Mutating an antibody against a HicB-like antitoxin

The target was a HicB-like antitoxin of toxin-antitoxin system domain-containing protein.

Target sequence: MFYTVILEPDEDGVWVAECLELLGCFSQGKTQEEALNNIKDAIKLYLEVKQELNMHSQRKVCQVEVA

Starting antibody Fv: VH: QVQLVQSGAEVKKPGSSVKVSCKASGGTFKYFSIGWVRQAPGQGLEWVGSVSFVFGTANYARKFQGRVTITADKSSNIAYMELTSLRFEDTAVYYCARSEVGNGFALPGGLYDGLGVWGQGTTVTVSS VL: QSALTQPPSASGSPGQSVTISCTGTYNGNPRYIFFSWYQQHAGKVPKLMIFEDNKRPSGVPDRFSGSKSGNTASLTVSGLQAEDEADYYCSSFSISRLTLVFGGGTKLTVL

All structures and binding effects described here came from computation, not measurement.

The first mutant combined H:Leu107 to Val, L:Asn29 to Lys and L:Leu98 to Thr (H: and L: mark the heavy and light chains, each numbered sequentially; target residues have no prefix). Predicted binding was weaker, so the starting design remained the running best. Originally, H:Leu107 lay against Phe26, L:Asn29 hydrogen-bonded to Glu8 and Asp10, and L:Leu98 rested on Gln28. The mutant could not be placed reliably on the target, leaving the cause unclear.

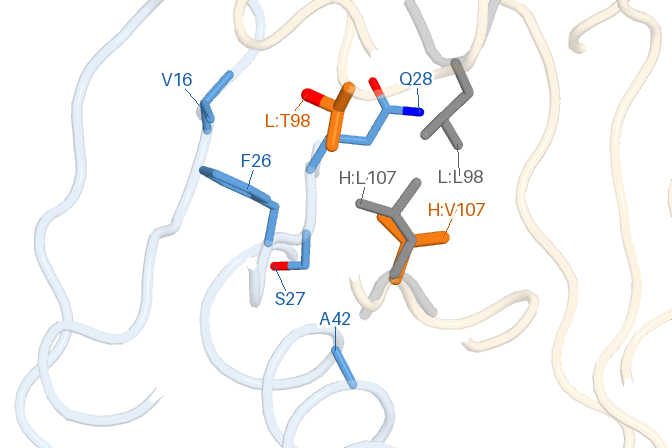
H:Leu107 to Val and L:Leu98 to Thr near Phe26, Gln28 and Ala42, with old side chains gray, new ones orange and target residues blue. Throughout, dashed lines are the polar contacts of just the one model drawn; the text follows the consensus of the predictions, so the two can differ.

Next came H:Asn103 to Glu, H:Leu107 to Ala and L:Arg31 to Lys. Predicted affinity increased greatly, and all three were carried forward. Where leucine had leaned on Phe26, H:Ala107 touched Ala42 and formed backbone-to-backbone hydrogen bonds with Phe26 and Gln28 in a target strand. H:Glu103 gained a contact with Leu23, while L:Lys31 preserved the salt bridge to Glu18. Elsewhere in the third heavy-chain loop, H:Val101 reached Leu53, and the backbones of H:Gly102 and H:Phe105 bonded to Lys50 and Gly24, respectively. A small side chain may have let the loop settle along the strand, but alanine's contribution was not isolated.

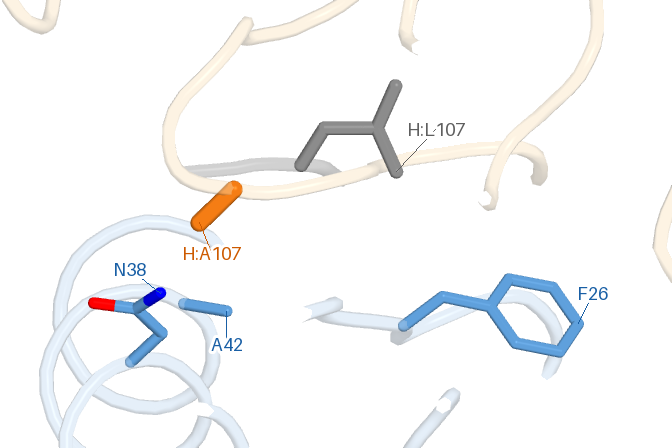
H:Leu107 to Ala beside Phe26, Asn38 and Ala42.

With H:Val101 to Lys, H:Phe105 to Val and H:Pro108 to Leu, predicted binding was much weaker than for the running best. H:Phe105 had bonded to the backbone of Gly24 and Phe26 while nestling against the helix residues Ala42, Leu45 and Tyr46; valine only grazed Gly24 and Phe26. H:Lys101 lost the contacts with Leu53 and Met55, and H:Leu108 met Ser27 instead of Gln28. Lost hydrophobic packing was a plausible cause, though the mutations could not be judged separately.

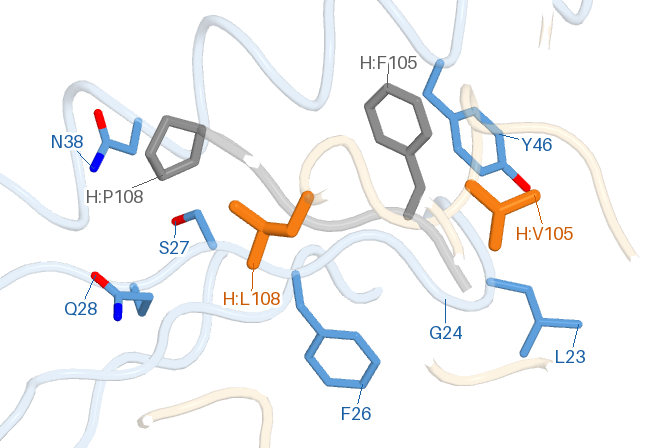
H:Phe105 to Val and H:Pro108 to Leu among Gly24, Phe26, Ser27, Gln28 and Tyr46.

The single mutation H:Tyr31 to Arg sharply decreased predicted affinity. The tyrosine had covered Glu48, Val49 and Glu52 on the helix. Arginine might seem a natural partner for those glutamates, but no dependable model of its complex emerged. The ring's broad surface perhaps mattered more than complementary charge.

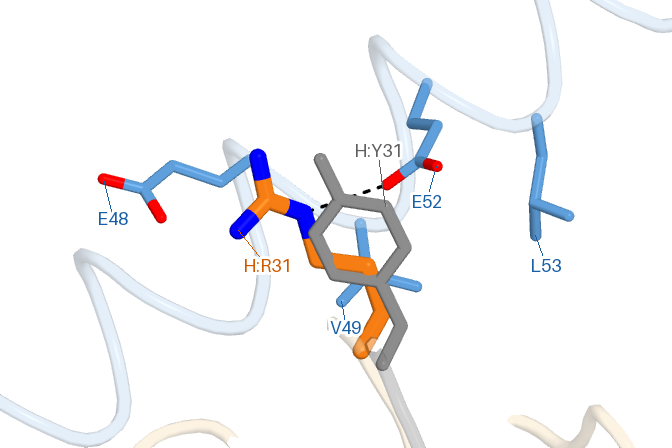
H:Tyr31 to Arg beside Glu48, Val49, Glu52 and Leu53.

Changing L:Ser94 to Thr made predicted binding stronger, and this mutant became the running best. Serine had scarcely reached Glu11, whereas threonine lay against it and formed a hydrogen bond. Nearby, L:Ser96 shifted its packing from Asp10 to Glu11. Threonine's extra methyl group probably added surface and helped orient the hydroxyl.

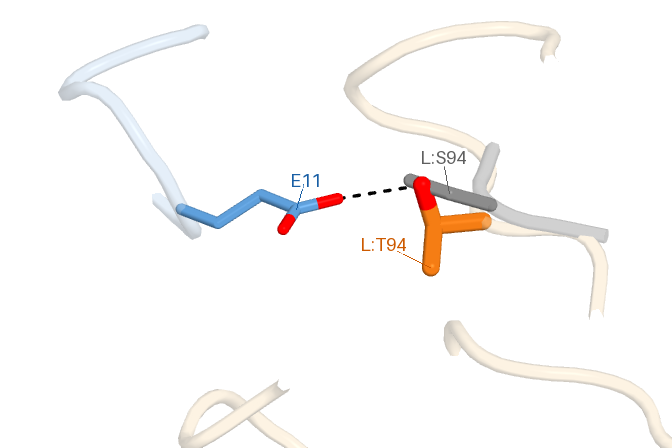
L:Ser94 to Thr next to Glu11.

L:Leu98 to Ala followed, and predicted affinity decreased. Leucine had rested on Gln28, which the shorter alanine hardly reached. The heavy chain also lost contacts, including the H:Phe105 backbone bond to Phe26, suggesting that the leucine helped support the wider interface.

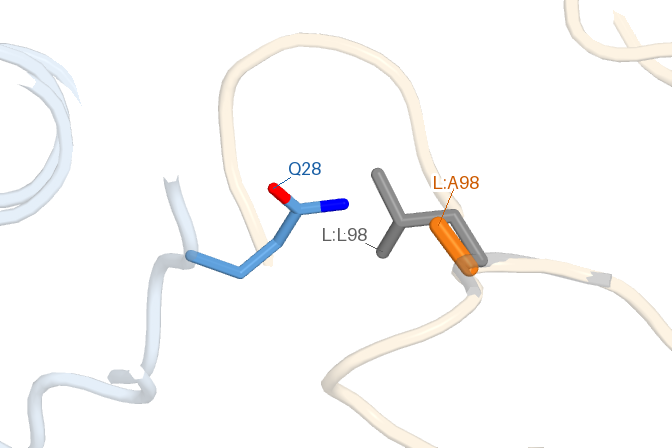
L:Leu98 to Ala next to Gln28.

For H:Ala106 to Leu, predicted affinity increased, and the mutation joined the running best. Alanine had packed only against Phe26; leucine extended to Ser27, apparently filling available room along the strand. Other contacts shifted too. H:Tyr31 gained a hydrogen bond to Glu52, and H:Phe55 and H:Ala107 met Asp41, while H:Gly102 lost its bond to Lys50 and H:Glu103 left Leu23.

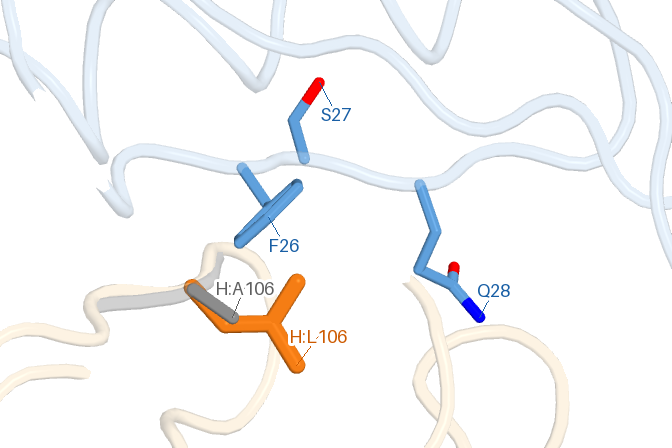
H:Ala106 to Leu alongside Phe26, Ser27 and Gln28.

Predicted binding was weaker after L:Arg97 to Gln. Arginine had formed salt bridges with Glu11 and Asp12, but neutral glutamine only brushed them, and the L:Thr94 hydrogen bond to Glu11 disappeared as well. This acidic patch seemed to favor a long, positively charged partner.

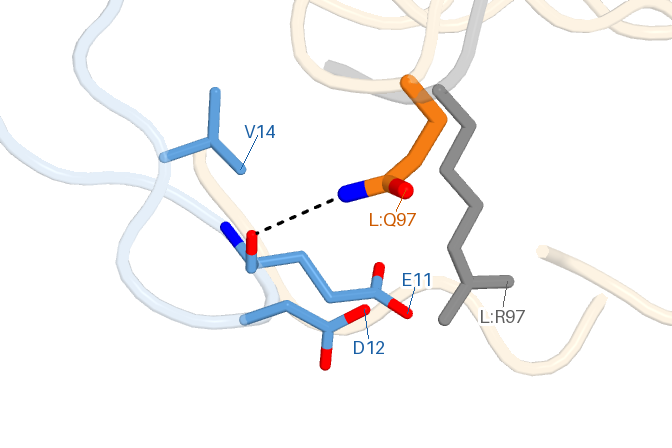
L:Arg97 to Gln near Glu11, Asp12 and Val14.

The mutation H:Lys30 to Asn decreased predicted affinity. Lysine had made only marginal contact with Glu52, and asparagine made no lasting contact at all, while neighboring H:Tyr31 lost its packing against Glu52. The direct contacts explained little, although lysine may have supplied longer-range attraction to the acidic helix.

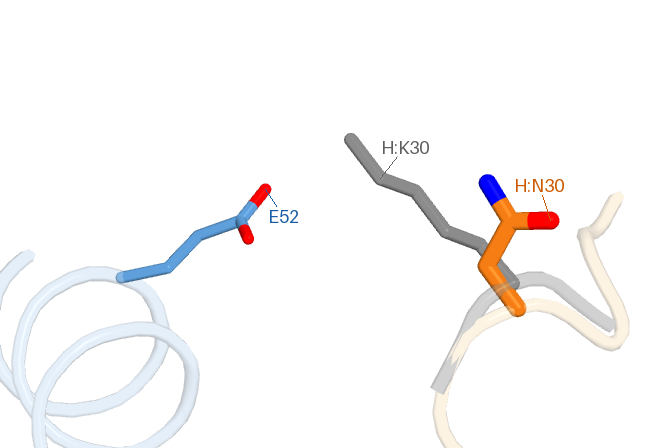
H:Lys30 to Asn near Glu52.

Another mutant combined H:Phe55 to Ile, H:Ala107 to Arg and L:Tyr26 to Arg. Its predicted binding was far weaker. In the running best, H:Phe55 covered Asp41 and Leu45, H:Ala107 paired with the strand while touching Asp41 and Ala42, and L:Tyr26 lay over Asp10 and Glu11. The mutant's placement was uncertain. Arginine may have crowded alanine's site, but losing either aromatic ring could also have been responsible.

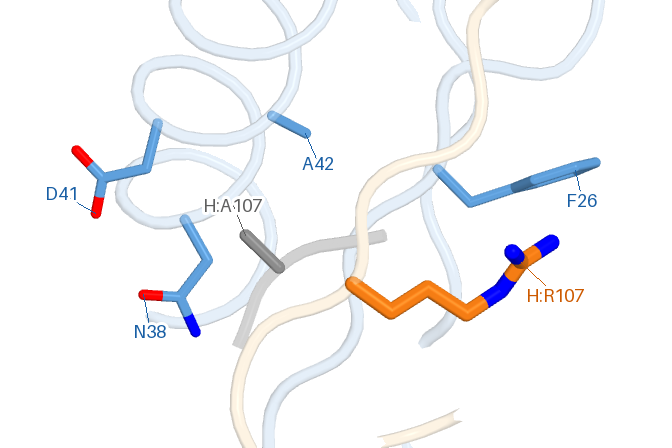
H:Ala107 to Arg, overlaid on the running best's pose, near Phe26, Asn38, Asp41 and Ala42.

With L:Gly28 to Leu, predicted affinity decreased steeply. Glycine had been almost out of reach of Asp10, and leucine gained contacts with both Asp10 and Glu11. However, L:Tyr26 lost its packing on those same residues and its hydrogen bond to Asp10. The nonpolar newcomer appeared to displace a better-suited partner.

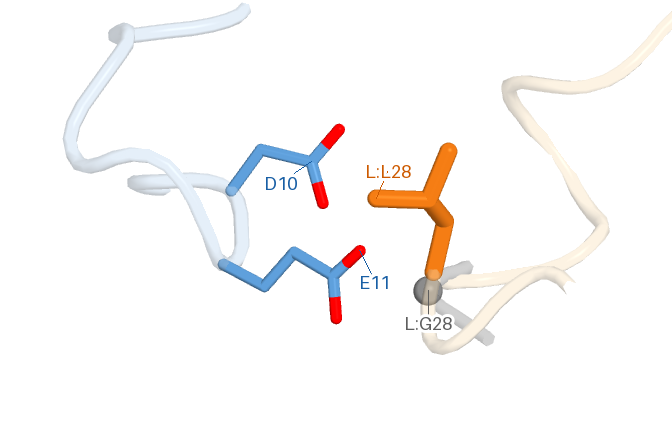
L:Gly28 to Leu beside Asp10 and Glu11.

Changing H:Leu106 to Phe gave weaker predicted binding. The ring kept leucine's contact with Phe26 but not Ser27. H:Ala107 lost its backbone bond to Gln28, and H:Pro108 came away from Gln28 and Asn38. Since leucine outperformed both alanine and phenylalanine, the site seemed to prefer an intermediate size or a more adaptable shape.

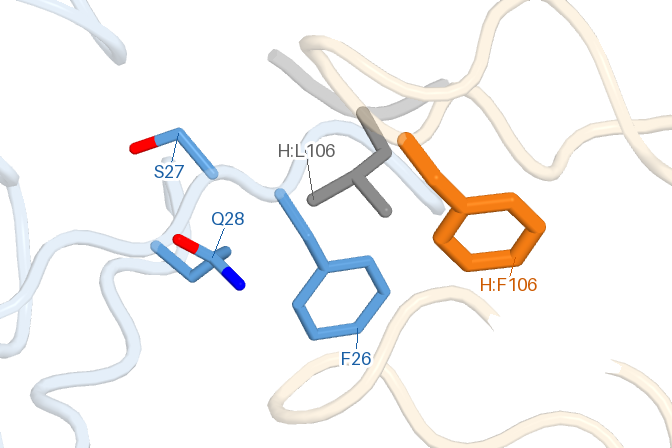
H:Leu106 to Phe alongside Phe26, Ser27 and Gln28.

L:Leu98 to His produced a large decrease in predicted affinity. Histidine only skimmed Gln28, where leucine had packed; H:Pro108 also left Gln28, and H:Tyr31 no longer rested on Glu52. Taken with the alanine mutant, this suggested that neither a short side chain nor a polar ring could reproduce leucine's fit.

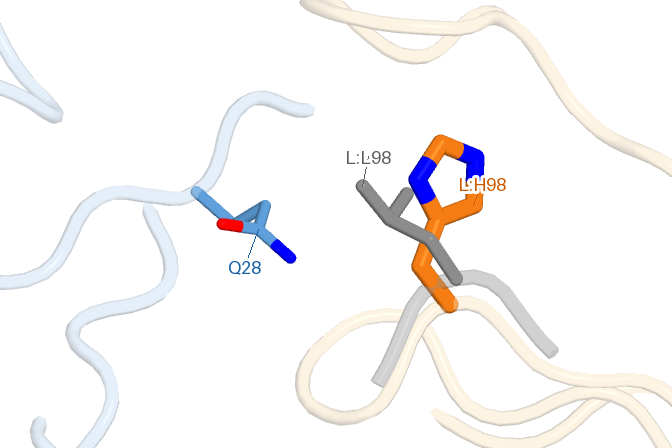
L:Leu98 to His next to Gln28.

When H:Val101 to Ile, L:Tyr32 to Ile and L:Phe34 to Met were made together, predicted binding was much weaker. H:Val101 had touched Leu53, both light-chain rings had contacted Phe26, and L:Tyr32 had hydrogen-bonded to Glu8. No trustworthy arrangement was found for the mutant, so lost aromatic packing was only a possible explanation.

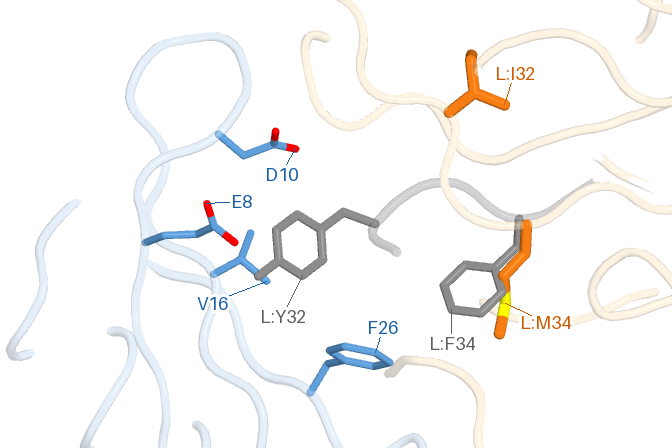
L:Tyr32 to Ile and L:Phe34 to Met, overlaid on the running best's pose, near Glu8, Asp10, Val16 and Phe26.

On its own, L:Tyr32 to Lys greatly decreased predicted affinity. Tyrosine had spanned Glu8, Asp10, Val16 and Phe26. Lysine still touched Val16 and Phe26 and added salt bridges to Glu8 and Glu18. Yet L:Lys31 lost its own bridge to Glu18, L:Ser96 its hydrogen bond to Asp10, and H:Phe55 its contact with Asp41. The new charge may have competed with its neighbor while covering the surface less well than the ring.

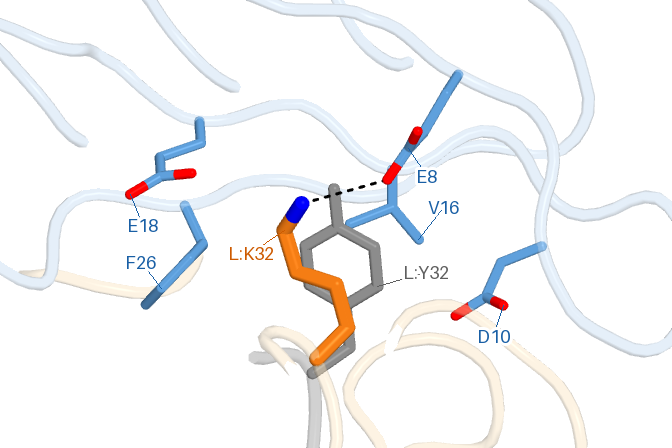
L:Tyr32 to Lys among Glu8, Asp10, Val16, Glu18 and Phe26.

The overall best design carried H:Asn103 to Glu, H:Ala106 to Leu, H:Leu107 to Ala, L:Arg31 to Lys and L:Ser94 to Thr. Its predicted binding was far stronger than the starting antibody's, and its interface was modelled with confidence.

Final sequence: VH: QVQLVQSGAEVKKPGSSVKVSCKASGGTFKYFSIGWVRQAPGQGLEWVGSVSFVFGTANYARKFQGRVTITADKSSNIAYMELTSLRFEDTAVYYCARSEVGEGFLAPGGLYDGLGVWGQGTTVTVSS VL: QSALTQPPSASGSPGQSVTISCTGTYNGNPKYIFFSWYQQHAGKVPKLMIFEDNKRPSGVPDRFSGSKSGNTASLTVSGLQAEDEADYYCSSFTISRLTLVFGGGTKLTVL

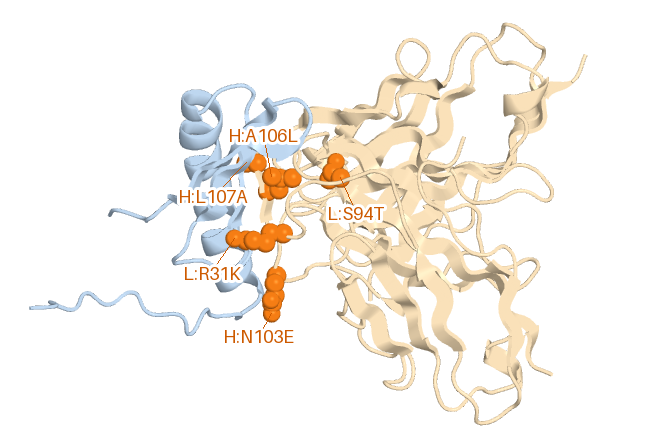
The whole final complex, with the target pale blue, the antibody pale orange and side chains that differ from the start as orange spheres.

Against this target, the predictions favored a heavy-chain loop pairing its backbone with Gly24, Phe26 and Gln28. In the best design, that loop placed aromatic H:Phe105 against the helix, medium-sized H:Leu106 on the strand and small H:Ala107 by Ala42, although only H:106 was varied alone. They also favored aromatic H:Tyr31 on the helix with positive H:Lys30 beside it, L:Tyr32 across Glu8 and Phe26, and aliphatic L:Leu98 on Gln28. The acidic stretch from Asp10 to Asp12 was best served by the hydrogen-bonding L:Tyr26 and L:Thr94 and the charge of L:Arg97.

The predictions argued against trading the tyrosines for positive charges merely because the target was acidic, adding bulk at L:Gly28, or enlarging H:Leu106 to a ring. A new contact was worth judging alongside whatever its neighbors gave up.